# Substitutions in a nanobody designed against a baseplate wedge subunit

The target was a baseplate wedge subunit from an unclassified Ishigurovirus, possibly a single domain of that protein.

Target sequence: MDKVNASYIAKEILTKSNQEITKTVNTIYECITDGMIRNRKTSTTFTTNYVNDFINEISKCPESIQDSVYTSIFGKFEQNGFDIDFKKSSEDPDKKSVYTVTIPVKIIVELSKNELTNSDLV

Starting nanobody, numbered sequentially like the target rather than by an antibody scheme: QVQLQESGGGLVQAGGSLRLSCVASGRTFSQNPMVWFRQAPGKERKFVAAIGTYFTRYAESVKGRFTISRDNAKNTVHLQMNSLKPEDTAVYYCHSYDFDTGKFYWGKGTQVTVSS

A model of the two together, with the target as the first chain:
């Protein structure tokens, strides 16, 4: 009985590829969010060229899986409560398209209300 | 403006070590994540390692061999490269994103050559 068959190989390739995409997306997410915290930015932008600089670890993956990194970036920010927008560039869509990441105003307002009720320290 | 200057490259035998430095000037260094990339001849620039206030990340190909660190007093980021292999041969660039201006900055690069 051979446990190393076509289905097993395909599953291993997809598992390894998705792990690499996750690592790449997490690196970008941490760079952007760390920078937002330290620079006190509630909104920032980055380009597809910035993303492309990080993709090289997934170059071994099938091309269709590599392309999912751009969707996965979008999902990563959404899952973590950010508003994220993507605007395709007419000039150079592969390098100059822009992600805009924003902390929703309702989160900022809600935290400001809590600060006002808790900020009696003198 | 941020200006980035790499140093510490050179020729080394396989299995050897090098320590790269990137000195940043201009803006507050400690507030921006710093990233090392490398580019082998005729190839795309590849991610190596990143450091922020709350995280470090490594490319899988260098994990366990390279260590990124920063010295905020000297506005310097370091890449300690151990157990070097010929496939580590590249120009190494430091890179930063300036969150105040929205601009990306690259150093001029430093050559690392690992002979077998």
């Amino acid at each position: 009985m051979d446990k190393v068959n076509a289905s097993y190989i395909a599953k291993e390739i997809l598992t390894k590829s998705n792990q690499e995409i996750t690592k790449t997306v997490n690196t970008i997410y941490e760079c952007i969010t760390d920078g937002m915290i330290r620079n006190r930015k509630t909104s920032t932008t980055f380009t597809t060229n910035y993303v492309n600089d990080f993709i090289n670890e997934i170059s071994k993956c099938p091309e269709s899986i590599q392309d999912s990194v751009y969707t996965s970036i979008f999902g990563k920010f959404e899952q973590n409560g950010f508003d994220i927008d993507f605007k395709k560039s007419s000039e150079d869509p592969d390098k100059k398209s822009v992600y805009t990441v924003t902390i929703p105003v309702k989160i900022i307002v809600e935290l400001s209300k809590n600060e006002l009720t808790n900020s009696d320290l003198v | 403006q941020v200006q980035l200057q790499e140093s510490g490259g050179g020729l080394v035998q396989a299995g050897g070590s090098l320590r790269l430095s990137c000195v940043a000037s201009g803006r507050t260094f400690s507030q921006n994540p710093m990233v090392w990339f490398r580019q082998a001849p005729g190839k795309e620039r590849k991610f190596v390692a990143a450091i922020g206030t709350y995280f470090t990340r490594y490319a899988e190909s260098v994990k366990g061999r390279f260590t990124i660190s920063r010295d905020n007093a000297k506005n310097t980021v370091h890449l300690q490269m151990n157990s070097l292999k010929p496939e580590d041969t590249a120009v190494y660039y430091c890179h930063s994103y300036d969150f105040d201006t929205g601009k990306f900055y690259w150093g001029k690069g430093t050559q690392v050559t690992v002979s077998s």

All structures and effects on binding described here were computed predictions, and none was measured.

## Round 1: F99W

F99, in the binder's CDR3, lay against target residues I32, G35, N39 and T44. With F99W, the predicted association with the target was disfavored relative to the running best, at this point the starting design. The variant could not be placed reliably on the target, perhaps because the larger indole did not fit the space occupied by a phenyl ring.

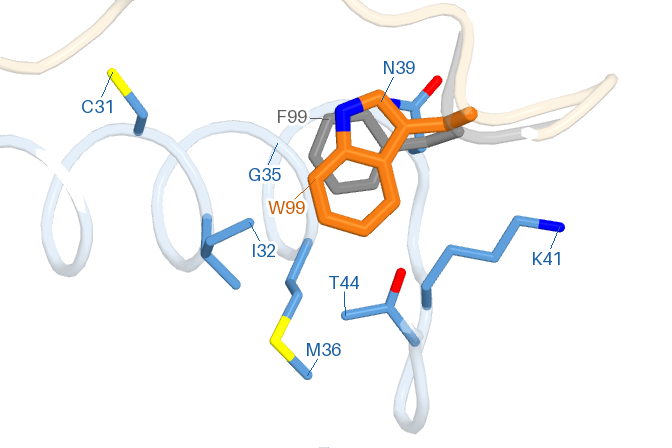
F99W near target I32, G35, N39 and T44, with the old side chain in gray, the new one in orange and target residues in blue. These views use one predicted model apiece and draw its polar contacts as dashes; some don't hold up in repeat predictions, and the text doesn't count them.

## Round 2: P33L

The binder's P33, in CDR1, rested on the target helix at C31, D34 and G35. The P33L variant was predicted to bind worse, and its position on the target was uncertain. Proline is compact and restrains the backbone, and the substitution may have sacrificed both a close fit and the shape of the loop.

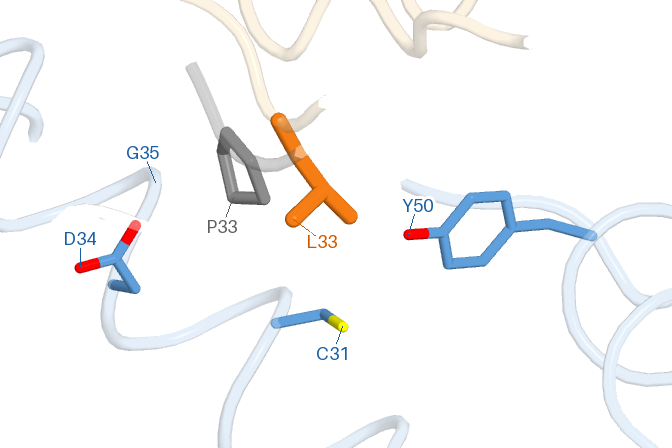
P33L beside target C31, D34, G35 and Y50.

## Round 3: V35Y

V35, in the binder's CDR1, made a hydrophobic contact with target F54. Introduced into this binder, V35Y was a predicted setback for binding. No dependable complex emerged, which suggested that a site suited to valine had too little room for tyrosine.

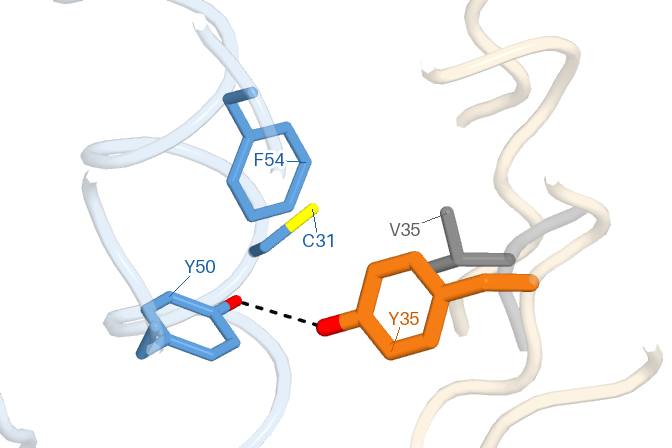
V35Y with target C31, Y50 and F54.

## Round 4: Q31N

The binder's Q31, in CDR1, leaned on target R38 and formed a hydrogen bond through its backbone to target N39. The Q31N variant had a higher predicted affinity than the running best and took its place. Asparagine retained these contacts and added a hydrogen bond to R38. Shortening the side chain by one methylene probably positioned its amide better against the arginine.

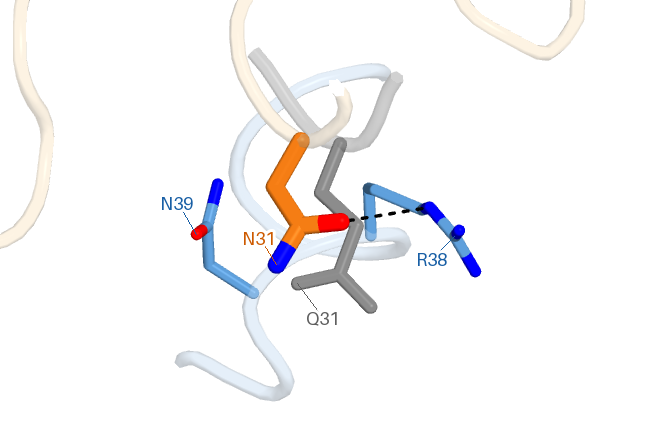
Q31N next to target R38 and N39.

## Round 5: Y97D

In the Q31N design, CDR3 residue Y97 lay against target Y50 and hydrogen-bonded to the backbone of target T45. The Y97D substitution severely compromised predicted affinity, and no reliable binding arrangement was found. The likely cause was the exchange of an aromatic ring for a short carboxylate, which is costly to strip of water beside an aromatic surface.

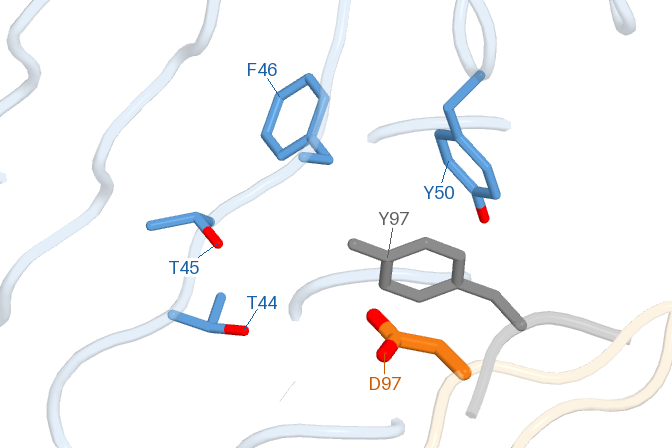
Y97D among target T44, T45, F46 and Y50.

## Round 6: D100G

The binder's D100, in CDR3, had formed a salt bridge with target K41 in the starting model but only grazed it in the running best. With D100G, predicted association was on par with the running best, which was retained. Glycine made no lasting contact with the target, so the aspartate had apparently contributed little.

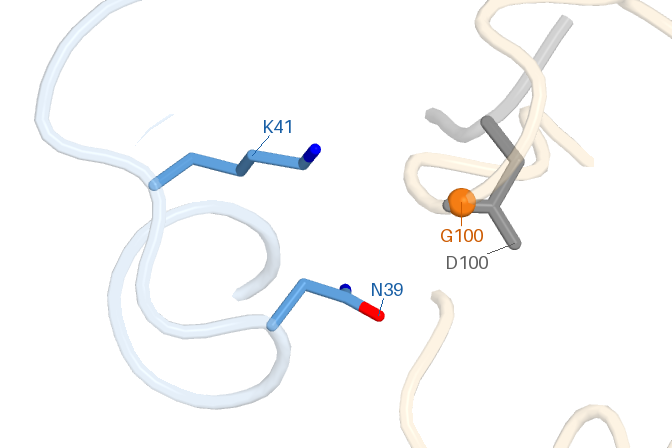
D100G near target N39 and K41.

## Round 7: Y54L

Y54, in the binder's CDR2, touched target I37 and hydrogen-bonded through its backbone to target D34. The Y54L variant was expected to bind worse and was set aside. Leucine preserved the backbone bond but lost I37, while contacts between binder P33 and target D34, and between binder H95 and target Y50, also disappeared. The ring may have both reached I37 and helped to seat the surrounding interface.

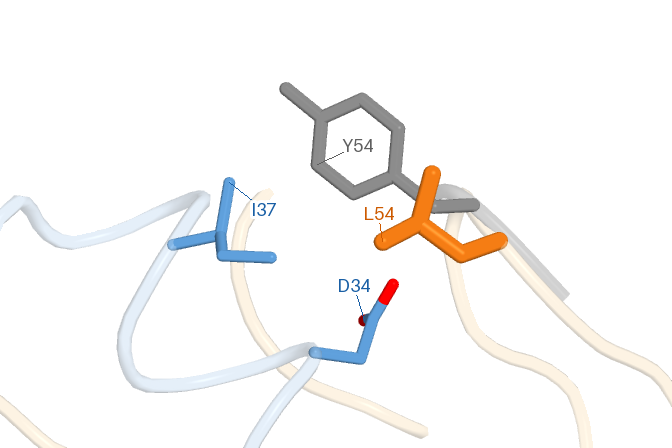
Y54L alongside target D34 and I37.

## Round 8: S30V

The binder's S30, in CDR1, only brushed target R38. S30V was predicted to be neutral for binding and was not carried forward. Valine was just as peripheral, which probably explained the tolerance. A new contact elsewhere, between binder R57 and target N26, brought no evident benefit.

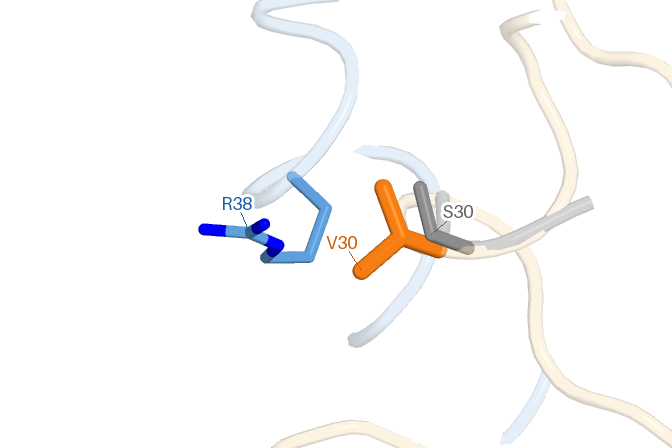
S30V near target R38.

## Round 9: P33L

P33L was tried again, now in the Q31N background, where the binder's proline still met target C31, D34 and G35. Predicted affinity was far lower than that of the running best, and the complex again could not be modelled with confidence. The nearby asparagine had evidently not made this position any more accommodating.

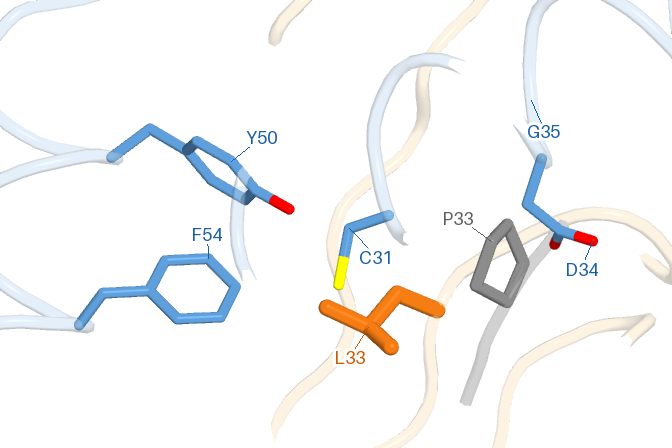
P33L with target C31, D34, G35, Y50 and F54.

## Round 10: F55R

F55, in the binder's CDR2, covered target E30, C31 and D34. The F55R substitution greatly reduced predicted affinity and left the binding orientation unresolved. Although arginine might seem a good match for the acidic E30 and D34, any charge attraction apparently failed to replace the fit of a flat ring against the helix.

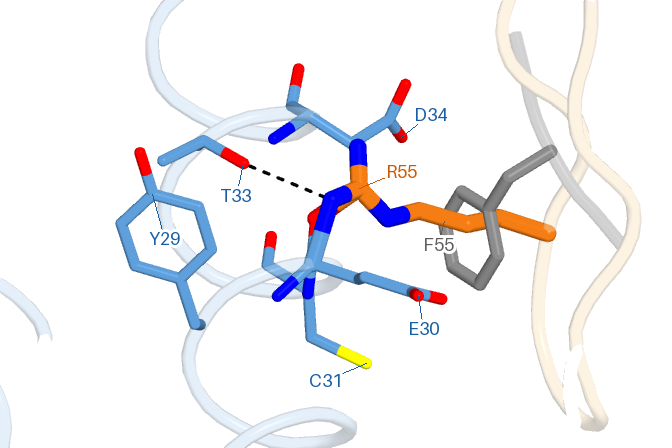
F55R facing target Y29, E30, C31, T33 and D34.

## Round 11: F55V

F55V placed a small, branched hydrocarbon at the same binder position, where phenylalanine spanned target E30, C31 and D34. Predicted association was strongly disfavored relative to the running best, with no trustworthy placement on the target. Hydrophobicity alone thus seemed insufficient. Both substitutions here pointed to a need for the breadth and shape of the ring.

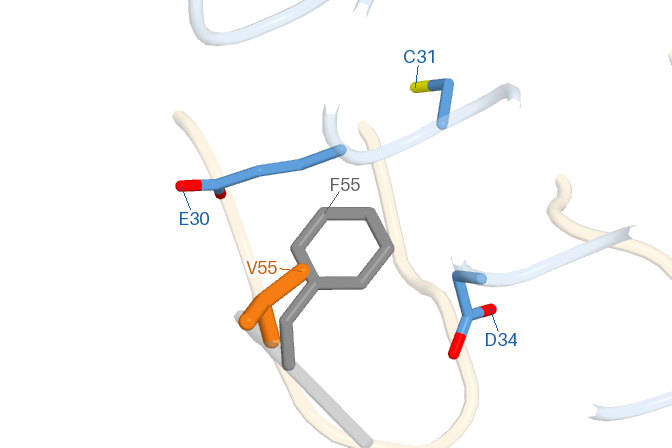
F55V facing target E30, C31 and D34.

## Round 12: Y54G

Y54G removed the binder side chain that touched target I37, at the position whose backbone bonded to target D34. The variant was predicted to bind worse. Glycine made only marginal contact with D34, and binder N31 lost its hydrogen bond to target R38. Binder T53 gained a hydrogen bond to D34 and binder R45 a salt bridge to target D53, but these apparently did not offset the missing ring and a presumably looser loop.

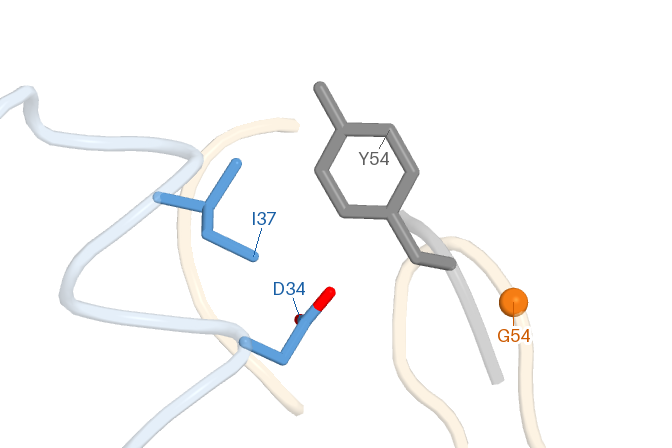
Y54G alongside target D34 and I37.

## Round 13: G102E

The binder's G102, in CDR3, had no persistent contact with the target. G102E was a predicted improvement for binding, and Q31N+G102E became the running best. Glutamate lay along target T45 and hydrogen-bonded to T44, T45 and the T45 backbone, while binder framework residue E44 came into contact with target S59. The gain probably arose because a long hydrogen-bond acceptor could reach the hydroxyl and backbone groups of this target strand.

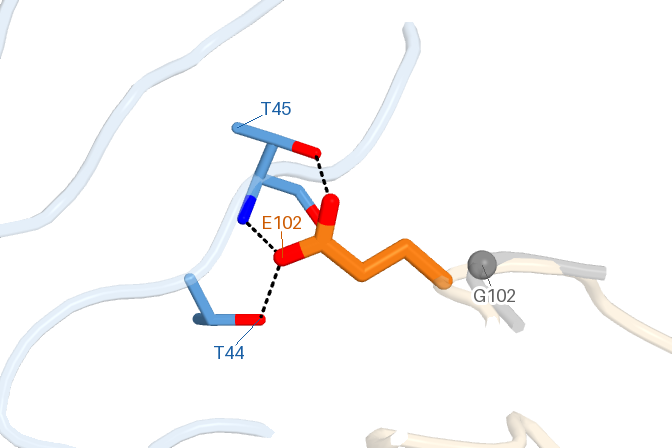
G102E beside target T44 and T45.

## Round 14: Y54T

In the new running best, binder Y54 touched target R38 as well as I37 and retained its backbone bond to D34. Predicted affinity was lower for Y54T. Threonine scarcely reached D34, and although binder T53 gained a hydrogen bond to that residue, both T53 and binder N31 lost theirs to R38. The contact between binder E44 and target S59 also lapsed. Every replacement for Y54 had lost I37, suggesting that the ring's reach mattered.

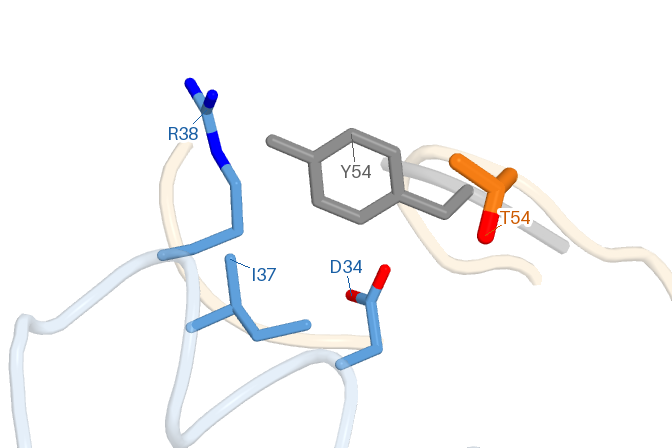
Y54T with target D34, I37 and R38.

## Round 15: Y97F

The binder's Y97 now lay against target F46 and Y50 and still hydrogen-bonded to the backbone of target T45. The Y97F substitution boosted predicted affinity, making Q31N+G102E+Y97F the running best. Phenylalanine kept the aromatic contacts and gave up the hydrogen bond, while binder E102 settled more closely against target T44. Taken with Y97D, this suggested that the ring was the valuable part. The hydroxyl may have been redundant, or even obstructive, once E102 engaged the same stretch of backbone.

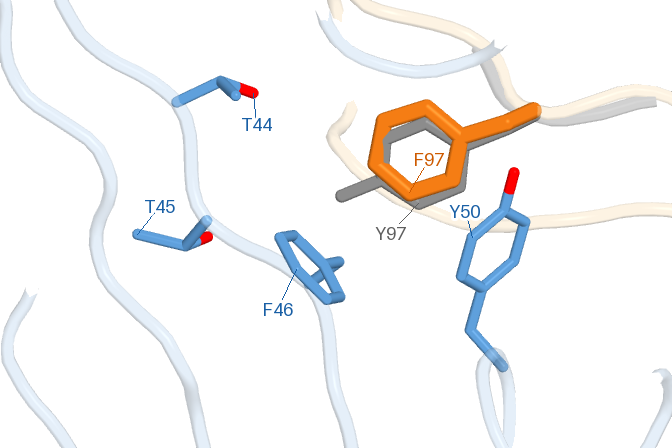
Y97F among target T44, T45, F46 and Y50.

## Round 16: N32D

The binder's N32, in CDR1, hydrogen-bonded to target N39. With N32D, predicted association was disfavored relative to the running best. Aspartate maintained a bond to N39, but binder F99 lost contact with target K41. These contacts did not clearly explain the decline, although a charge may have been harder to bury there than a neutral amide.

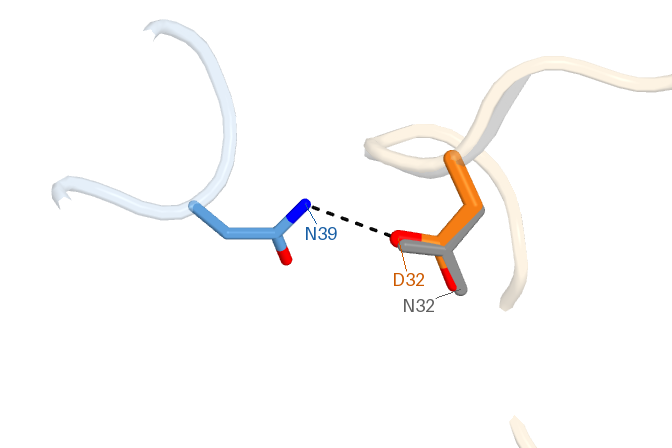
N32D next to target N39.

## Round 17: G52H

G52, in the binder's CDR2, was in only faint contact with target D34. The G52H variant was predicted to bind far worse and yielded no credible complex. An imidazole may have crowded the target helix or distorted the loop carrying binder T53, Y54 and F55. Sparse contact at a glycine therefore did not guarantee free space.

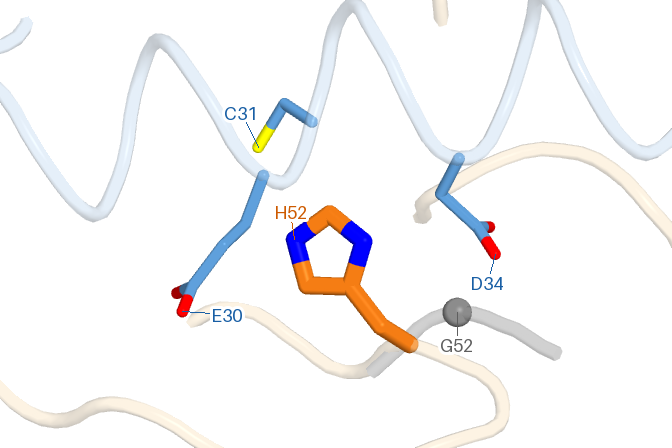
G52H near target E30, C31 and D34.

## Round 18: P33V

P33V put a side chain smaller than leucine in place of the binder proline that sat on target C31, D34 and G35. It was a large predicted setback for binding, and the binder's placement was again uncertain. Since valine is close to proline in size, the ring's shape or its restraint of the backbone seemed a likelier explanation for both substitutions than bulk alone.

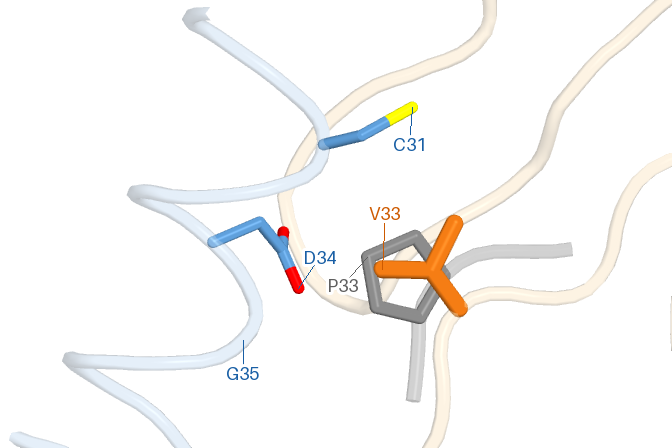
P33V beside target C31, D34 and G35.

## The final design and the preferences of the target

The best design overall was Q31N+G102E+Y97F. It was predicted to bind far better than the starting nanobody, although its modelled interface was only moderately certain.

Final sequence: QVQLQESGGGLVQAGGSLRLSCVASGRTFSNNPMVWFRQAPGKERKFVAAIGTYFTRYAESVKGRFTISRDNAKNTVHLQMNSLKPEDTAVYYCHSFDFDTEKFYWGKGTQVTVSS

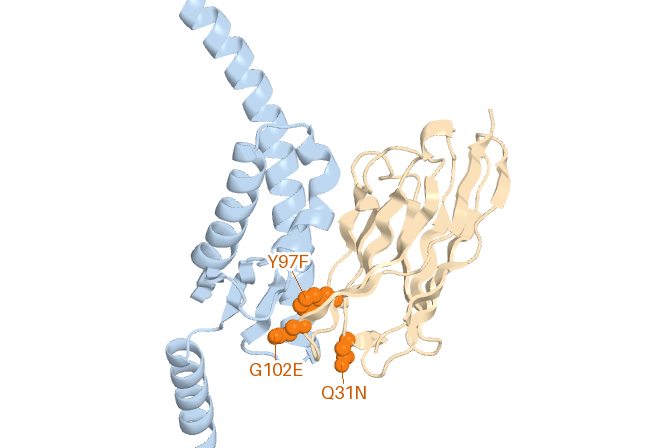
The final complex, with the target in pale blue, the binder in pale orange and side chains that differ from the start as orange spheres.

Along the target helix from E30 to N39, the predictions favored close-fitting rings: proline at binder position 33, tyrosine at 54, and phenylalanine at 55 and 99. They also favored glycine at binder position 52 and neutral asparagines at 31 and 32, near target R38 and N39. The hydrogen bond from N31 to R38 was absent from the final model, however, so it remained a tentative explanation for that preference.

The target's aromatic residues were best met by nonpolar side chains, with phenylalanine at binder position 97 against F46 and Y50, and valine at 35 against F54. The target strand at T44 and T45 favored glutamate at binder position 102. Further modelled support, untested by substitution, came from binder F37, F47, F104 and W106 and from salt bridges joining binder K46, R57 and E60 to target E57, E30 and K23, respectively. Binder positions 30 and 100 each tolerated the change tried.

The predictions argued against adding bulk at binder positions 35, 52 and 99, removing the rings at 33, 54, 55 and 97, or introducing charge at 32, 55 and 97. Overall, they favored preserving the snug ring contacts and refining the polar groups around them.